User: A lone aspartate sits among the lysines, arginines and hydrophobic residues of this site on Autophagy-related protein 8, from leotiomyceta. What does an antibody Fv need to bind there?

Target: MRSKFKDEHPFEKRKAEAERIRQKYADRIPVICEKVEKSDIATIDKKKYLVPADLTVGQFVYVIRKRIKLSPEKAIFIFVDEVLPPTAALMSSIYEEHKDEDGFLYITYSGENTFGEA

Starting Fv: VH: EVQLVESGGGLVKPGGSLRLSCAASGFTFSDYDMHWVRQTPEKRLEWVATIELFKNRTYFPDSVKGRFTISRDNAKNSLYLQMNSLRAEDTAVYYCARDYEVSVEDVMYVLAVWGQGTTVTVSS VL: DIVMTQTPLSLSVTPGQPASISCKSSQRLDVLFLGISLNWYLQKPGQSPQLLIYYASNRFSGVPDRFSGSGSGTDFTLKISRVEAEDVGVYYCMQSVDGPITFGGGTKVEIK

A model of the two together, with the target as the first chain:
């Protein structure tokens, strides 16, 4: 899946911003979170997040649910490199393993538990 | 209706202790970062304490660090400020405040809802 | 600590006329590309502070559109396009970028 943030901003600008963020807030993870394009779940207009390094994936999912005001009966899933990360994993661990070359962590969300469908 | 009501203020001697309470209603208390801000007799506003939703992390300015403790009881929808080793310069109206919304971007606090305040006077 | 300097210290305004309040910070308030960590509060006589503007330019819910915020970097302005009697009070700016949260010293707005 193509990131709209990557389409909107040249690599060198994204990298410079991620470096500046990490230098100022070393205990935070810069995240770009976007909806999987073909999912019918609500789209949030906020895609840039600066999350605590020791926040869990499950806690991050809770924040996303609150921002899109998702009904309790509806599911939401997040994907990192097209895979569902463990909910108990730390965002710092996900960052070290999956950060982009530009220094951002790219996450997508969907109402379906399979990225891009099976 | 979102409400915050402070209590526990009063007159106390230097070196004494006081515990302030803030009763919250009209919102899901456990979803928000909470703050204490005081207003001096000169009408200056001074931040006093923050307790984050995330792991109940706490932050204080150097002027009160080590003397004040902030805590919350989500079952009682209550925020507390324990003030020890009080000094004359701690004399102020103390407000509790709720952040704008739950956000993991808590580096940019917004004090969206304020209580009515409770007065603390530290005097011999 | 980031020092927040407000000018003027007081302002006497004829009803219906505009008012402008300046807030200058000792350091830039740009926090990432997420926003500008500058907020404005009004404390009316005998009341607690209330939020007017957050992130430099966003009006809080219920705030009349005669209030507007602008600025970037270290220089910020709150404007009231037409001052009304209910706008009397002390206005404070606030930052939460780095170190302790700090407030400006206040600007008192009076009618007449």
């Amino acid at each position: 899946m193509r990131s709209k943030f990557k389409d909107e901003h040249p690599f060198e600008k994204r990298k410079a911003e991620a470096e500046r963020i990490r230098q100022k807030y070393a205990d935070r993870i810069p995240v770009i979170c976007e909806k999987v394009e073909k999912s019918d779940i609500a789209t949030i207009d906020k895609k840039k997040y600066l999350v605590p390094a020791d926040l869990t994936v499950g806690q991050f999912v809770y924040v996303i649910r609150k921002r899109i005001k998702l009904s309790p009966e509806k599911a939401i899933f997040i994907f990192v490199d097209e895979v569902l990360p463990p909910t108990a994993a730390l965002m710092s661990s996900i960052y070290e393993e999956h950060k982009d070359e530009d220094g951002f962590l790219y996450i997508t969300y969907s109402g379906e538990n399979t990225f891009g469908e099976a | 209706e979102v409400q915050l009501v402070e209590s526990g203020g009063g007159l106390v001697k230097p070196g004494g202790s006081l515990r302030l309470s803030c009763a919250a209603s009209g919102f899901t208390f456990s979803d928000y970062d909470m703050h204490w801000v005081r207003q001096t007799p000169e009408k200056r506003l001074e931040w006093v304490a923050t307790i984050e939703l995330f792991k109940n992390r706490t932050y204080f300015p150097d002027s009160v660090k080590g003397r004040f403790t902030i805590s919350r009881d989500n079952a009682k929808n209550s925020l507390y400020l324990q003030m020890n080793s009080l000094r004359a310069e701690d004399t102020a109206v103390y407000y509790c405040a709720r952040d704008y919304e739950v956000s993991v971007e808590d580096v940019m606090y917004v004090l969206a809802v304020w209580g009515q305040g409770t007065t603390v006077t530290v005097s011999s | 600590d980031i020092v927040m300097t407000q000018t003027p210290l007081s302002l006497s305004v004829t009803p219906g006329q505009p008012a402008s309040i300046s807030c200058k910070s000792s350091q830039r308030l740009d926090v990432l590309f997420l926003g500008i960590s500058l907020n404005w509060y009004l404390q009316k006589p005998g009341q607690s502070p209330q939020l007017l503007i957050y992130y430099a330019s966003n009006r809080f819910s219920g705030v009349p559109d005669r209030f507007s915020g602008s600025g970037s970097g270290t220089d910020f302005t709150l404007k009231i396009s037409r001052v009304e009697a209910e706008d009397v009070g002390v206005y404070y700016c606030m930052q939460s970028v780095d170190g302790p949260i700090t407030f400006g010293g206040g600007t008192k707005v009076e009618i007449k």

Expert: Every structure and binding effect discussed here is computed, not measured. Numbering is sequential along each chain. Antibody residues are marked heavy or light, and unmarked ones belong to the target. The baseline is the best design so far.

User: What does heavy M108R do?

Expert: The methionine, in CDR-H3, has no lasting target contact. The replacement is predicted to boost binding and becomes the baseline. The arginine lies near like-charged K46, which does not explain the gain. Nearby adjustments may contribute: heavy E105 reaches V63 and light L32 reaches R20, though other contacts are lost.

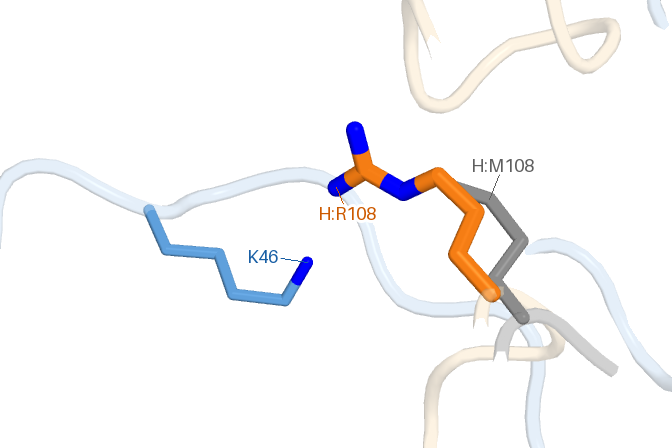
Heavy M108R near target K46, with the old side chain gray, the new one orange and the target blue. In every panel, a dashed line is a polar contact in that particular model; only those that persist from model to model count as bonds in the text.

User: And heavy V104Y?

Expert: This CDR-H3 valine rests against P52 and has a backbone hydrogen bond to R28. The design underperforms in silico. Tyrosine meets L55 and V63 instead, the R28 bond goes, and light L32 leaves R20 and I21. The larger ring may disturb how the loops settle.

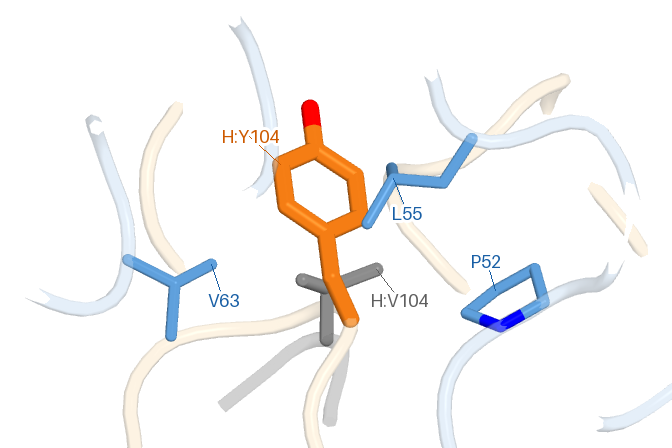
Heavy V104Y with target P52, L55 and V63.

User: What about heavy D31K + heavy E105D + light F33L?

Expert: Heavy D31 in CDR-H1 bonds to Y62 and K66, heavy E105 in CDR-H3 pairs with R67, and light F33 in CDR-L1 nestles among I21, P30, I32, K48, Y49 and F104. The predicted loss is large, and no reliable pose emerges. Charge reversal beside K66 and reduced hydrophobic packing are plausible causes, but cannot be separated.

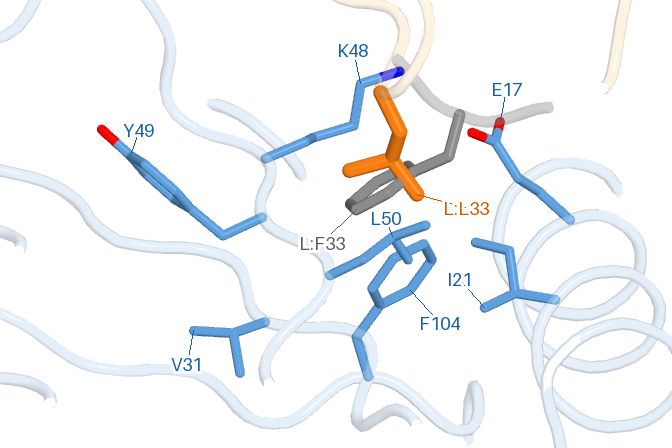
Light F33L with target I21, K48, Y49, L50 and F104.

User: How does heavy S103D + heavy V104I + heavy E105D fare?

Expert: In CDR-H3, the serine has no stable partner, the valine contacts R28 and P52, and the glutamate contacts K46, Y49, L50, V63 and R67. The calculation disfavors this design. Both aspartates form salt bridges to R67 and the isoleucine touches L55 and V63, while light F33 loses P30. Extra charge pairs evidently do not ensure a gain.

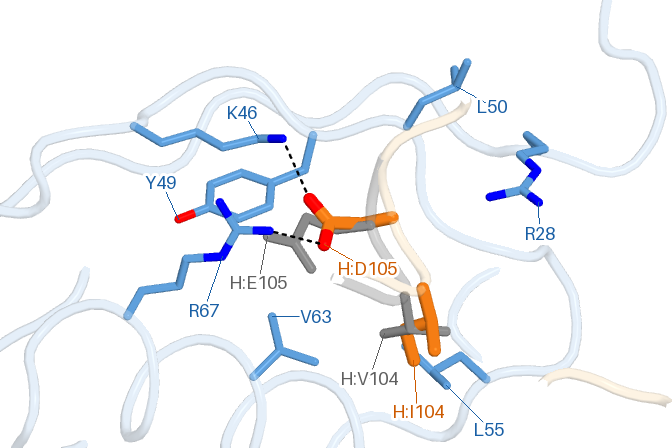
Heavy E105D + heavy V104I with target R28, K46, L55, V63 and R67.

User: What happens with light L34E?

Expert: This CDR-L1 leucine lies against K48 and L50. Replacing it is predicted to be very damaging. Glutamate hydrogen-bonds to the backbone of K47 and K48 but leaves L50, and the antibody shifts position. A charged group is probably a poor substitute on that nonpolar surface.

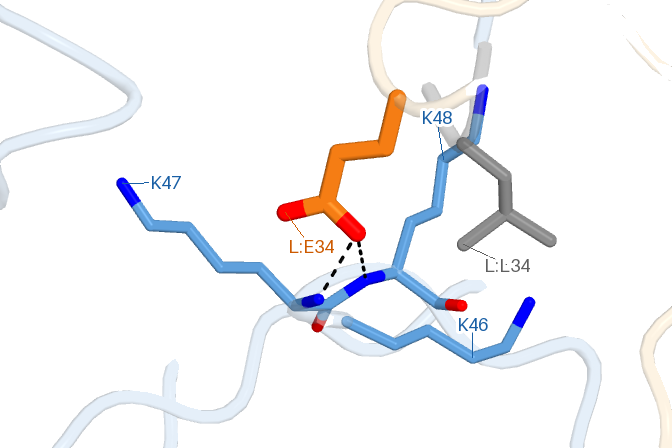
Light L34E with target K46, K47 and K48, the old binder overlaid on the new pose.

User: And light L32P?

Expert: The leucine, also in CDR-L1, touches helix residues R20 and I21. Proline is predicted to be tolerated, with essentially no change, so the baseline stays. It contacts R20 and K24, perhaps exchanging one patch of packing for a comparable one.

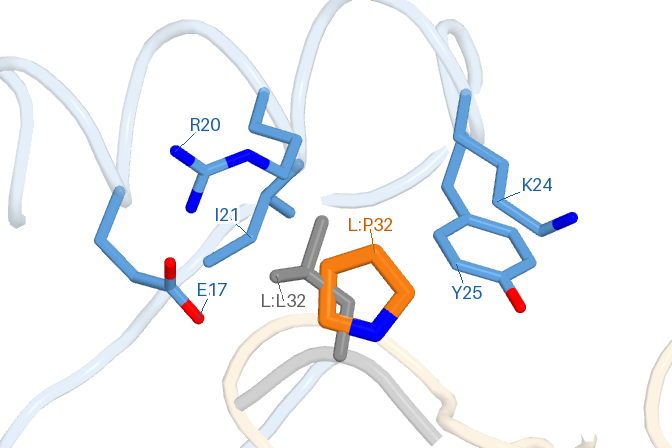
Light L32P with target R20, I21, K24 and Y25.

User: What does heavy E105N change?

Expert: The glutamate forms a salt bridge to R67, bonds backbone to backbone with L50, and leans on K46, Y49 and V63. Asparagine is predicted to diminish binding. It gives up those contacts for R28, V51 and P52, suggesting that glutamate's charge and reach help position the loop.

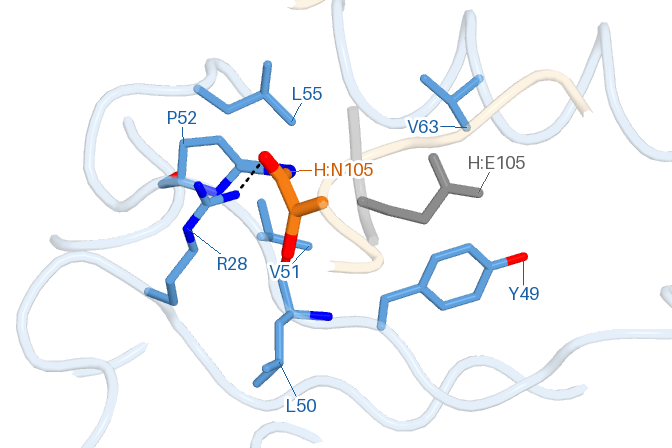
Heavy E105N with target R28, Y49, L50, V51 and P52.

User: How about heavy E52R + heavy V107I + light D30E?

Expert: Heavy E52 in CDR-H2 and light D30 in CDR-L1 lack persistent contacts, while heavy V107 in CDR-H3 touches Y25 and R28. This design outperforms in silico, and all three replacements enter the baseline. Isoleucine keeps the same partners, light E30 stays free, and heavy R52 approaches like-charged R28. Fuller packing by isoleucine is possible, but the contacts give no clear explanation.

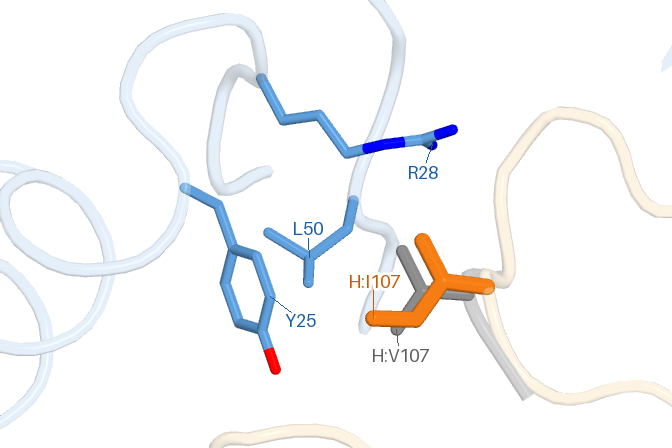
Heavy V107I with target Y25, R28 and L50.

User: What about light F33D?

Expert: The phenylalanine occupies a pocket lined by I21, P30, I32, K48, Y49, L50 and F104. Aspartate is strongly disfavored by the calculation, which finds no dependable pose. The likely reason is that it removes the ring's packing and offers a charge to a largely hydrophobic cavity.

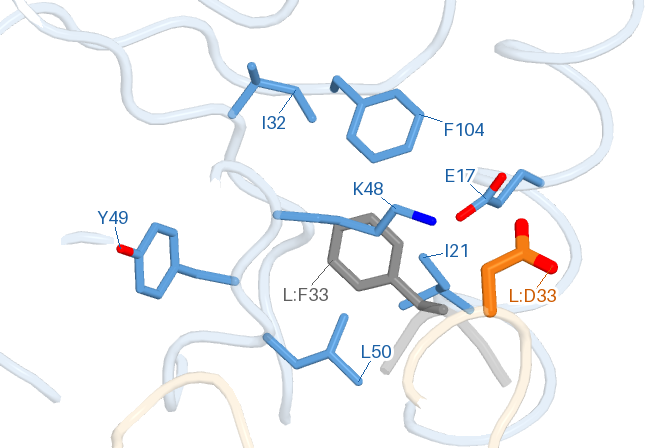
Light F33D with target I21, I32, Y49, L50 and F104.

User: And heavy R52E + heavy F54N + heavy R57N?

Expert: All are in CDR-H2: heavy R52 is near R28, heavy F54 covers P52, D54 and L55, and heavy R57 pairs with D54, the site's lone aspartate. The result is a large predicted loss. The pose moves, the glutamate pairs with K24, and neither asparagine holds the target. Losing the ring and the D54 salt bridge together may unseat the loop.

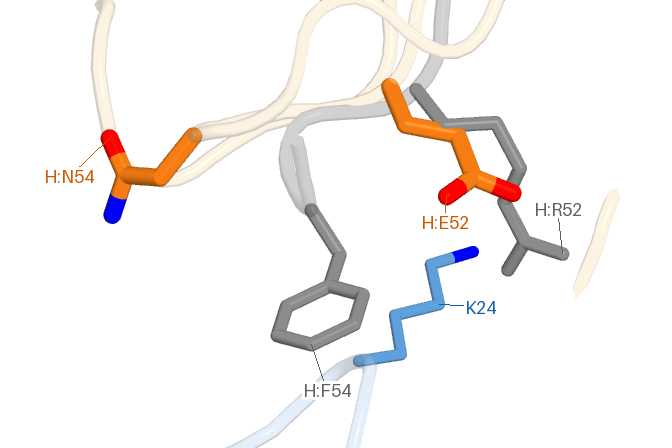
Heavy F54N + heavy R52E with target K24, the old binder overlaid on the new pose.

User: How does heavy D31V do?

Expert: The aspartate touches and hydrogen-bonds to Y62 and forms a salt bridge with K66. Valine is predicted to diminish binding sharply. It still touches Y62, but both polar interactions vanish, as does the bond from heavy V104 to R28. Packing alone seems insufficient here.

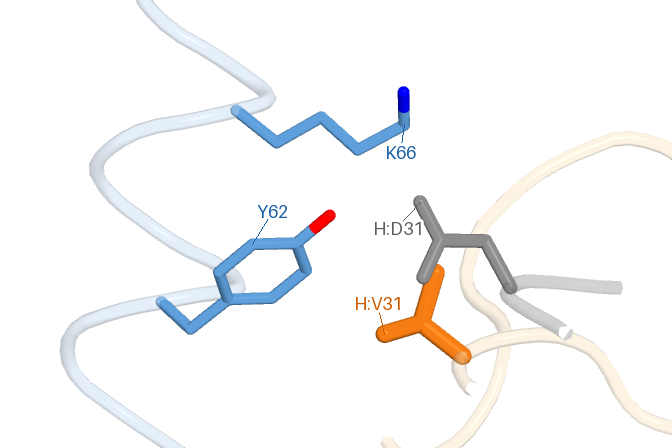
Heavy D31V with target Y62 and K66.

User: What of heavy R52D + heavy V104W + light F33Y?

Expert: The arginine neighbors R28, the valine contacts R28, P52 and L55, and the phenylalanine fills its pocket. In silico, the design underperforms by a wide margin. Aspartate finds no partner, and tryptophan adds V51, F60 and V63. Tyrosine bonds to the V31 backbone but loses P30 and I32. Excess bulk or a poorly accommodated hydroxyl could be responsible, though neither is isolated.

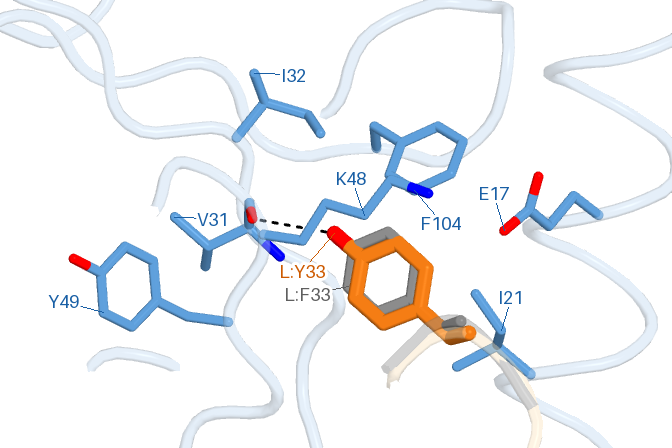
Light F33Y with target I21, V31, I32, Y49 and F104.

User: And heavy F54E + heavy D106G + light D98S?

Expert: Heavy F54 covers P52, D54 and L55, heavy D106 in CDR-H3 pairs with K46, and light D98 in CDR-L3 grazes K24 and Y25. The combination is predicted to be severely damaging, and its pose is uncertain. An acid near D54, a missing salt bridge and a more flexible loop could each contribute.

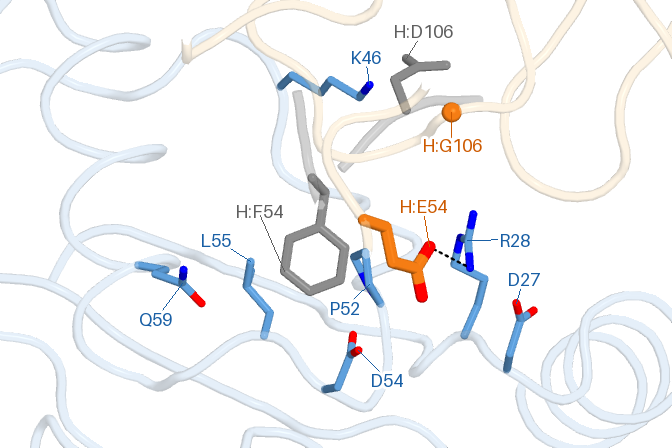
Heavy F54E + heavy D106G with target R28, K46, P52, D54 and L55.

User: What comes of heavy F54L + heavy E101R + light F33Y?

Expert: Heavy F54 lies over the P52 patch, heavy E101 in CDR-H3 pairs with R67, and light F33 sits in its pocket. The calculation heavily disfavors this design and gives no trustworthy placement. Repulsion from R67 is plausible, but either ring replacement may also matter.

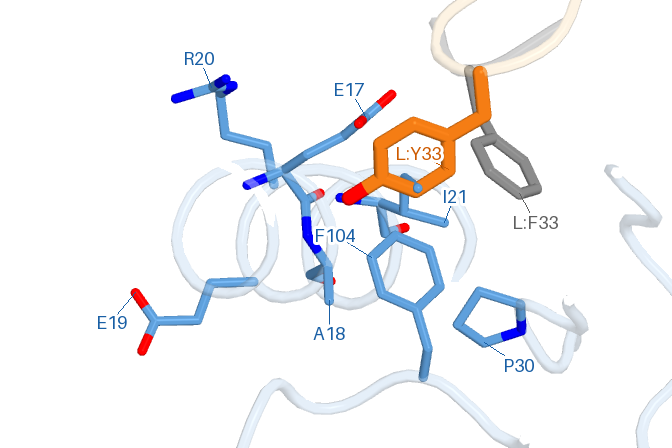
Light F33Y with target E17, I21, P30 and F104, the variant overlaid on the earlier design's pose.

User: How about heavy D31I + heavy K55A + light D98W?

Expert: Heavy D31 bonds to Y62 and K66, heavy K55 in CDR-H2 pairs with D54, and light D98 skims K24 and Y25. A large predicted loss follows. Isoleucine rests on Y62, V63 and K66, alanine hardly reaches D54, and tryptophan meets K24. The added packing apparently cannot repay the lost polar bonds, consistent with heavy D31V.

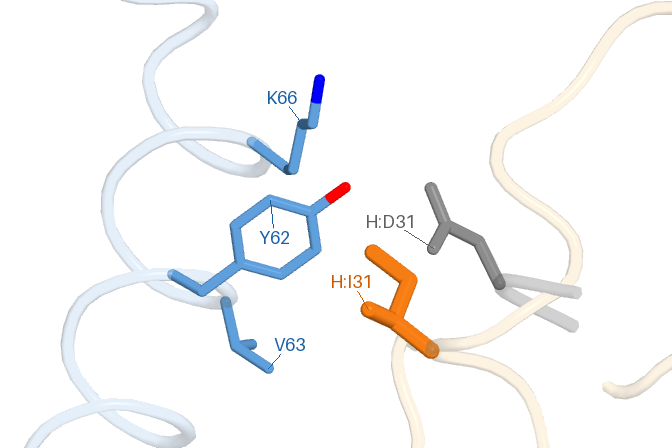
Heavy D31I with target Y62, V63 and K66.

User: What does heavy S103T do?

Expert: The serine has no consistent target contact. Threonine brings a large predicted gain and joins the baseline. It only brushes V63, but heavy F54 now reaches Y62 and V63, heavy D31 moves its packing from Y62 to K66, and heavy R52 is no longer close to R28. Heavy V104 loses its R28 bond, so that bond appears dispensable. The branched side chain may act indirectly, by shaping CDR-H3.

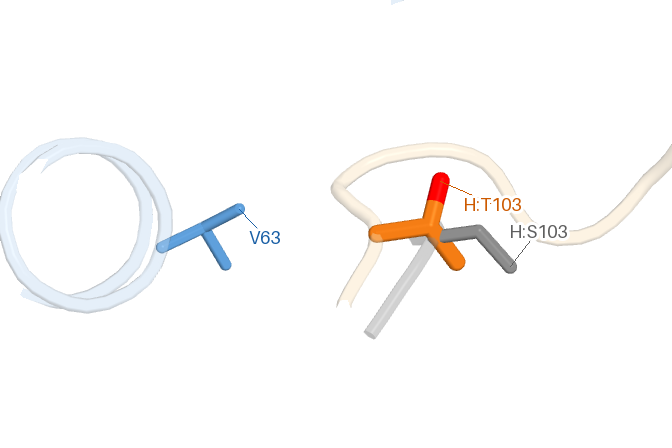
Heavy S103T with target V63.

User: And light L32W?

Expert: The leucine now lies against R20, I21, K24 and Y25, with a backbone hydrogen bond to Y25. Tryptophan is disfavored by the calculation and is not kept. It retains only R20. Since compact proline is tolerated on an earlier baseline, the large ring probably fits poorly.

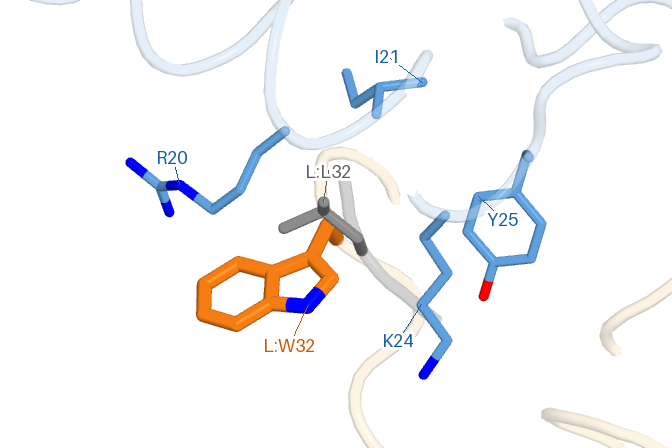
Light L32W with target R20, I21, K24 and Y25.

User: Which design is best overall?

Expert: The one carrying heavy E52R + heavy S103T + heavy V107I + heavy M108R + light D30E. It far outperforms the starting Fv in silico, and its interface is predicted with confidence.

Final Fv: VH: EVQLVESGGGLVKPGGSLRLSCAASGFTFSDYDMHWVRQTPEKRLEWVATIRLFKNRTYFPDSVKGRFTISRDNAKNSLYLQMNSLRAEDTAVYYCARDYEVTVEDIRYVLAVWGQGTTVTVSS VL: DIVMTQTPLSLSVTPGQPASISCKSSQRLEVLFLGISLNWYLQKPGQSPQLLIYYASNRFSGVPDRFSGSGSGTDFTLKISRVEAEDVGVYYCMQSVDGPITFGGGTKVEIK

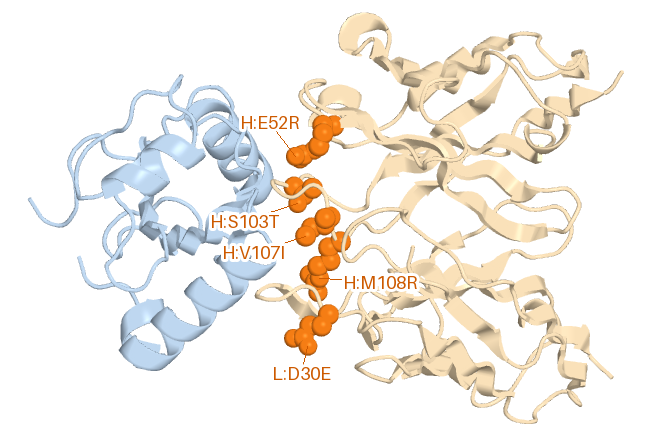
The whole final complex, with the target pale blue, the binder pale orange and side chains that differ from the start as orange spheres.

User: So what does this target want from a binder?

Expert: The predictions favor well-fitted hydrophobic side chains surrounded by complementary charges. On the light chain, that means phenylalanine at 33 for the pocket around I21, P30 and F104, leucine at 34 against L50, and a modestly sized nonpolar residue at 32. Heavy V104 suits the patch of Y49, V51, F60 and V63. Heavy F54 covers L55, Q59, Y62 and V63, although it is only ever replaced in combination. Threonine is strongly preferred to serine at heavy 103, despite little direct contact.

Among the charges, single replacements best support heavy D31, facing Y62 and K66, and heavy E105, facing K46 and the L50 backbone. The final model also pairs heavy E101 with R67, heavy D106 with R28 and heavy R57 with D54, though their individual contributions are unresolved.

The predictions argue against acids at light 33 or 34, large aromatics at heavy 104 or light 32, and removing the negative charge at heavy 31 or 105.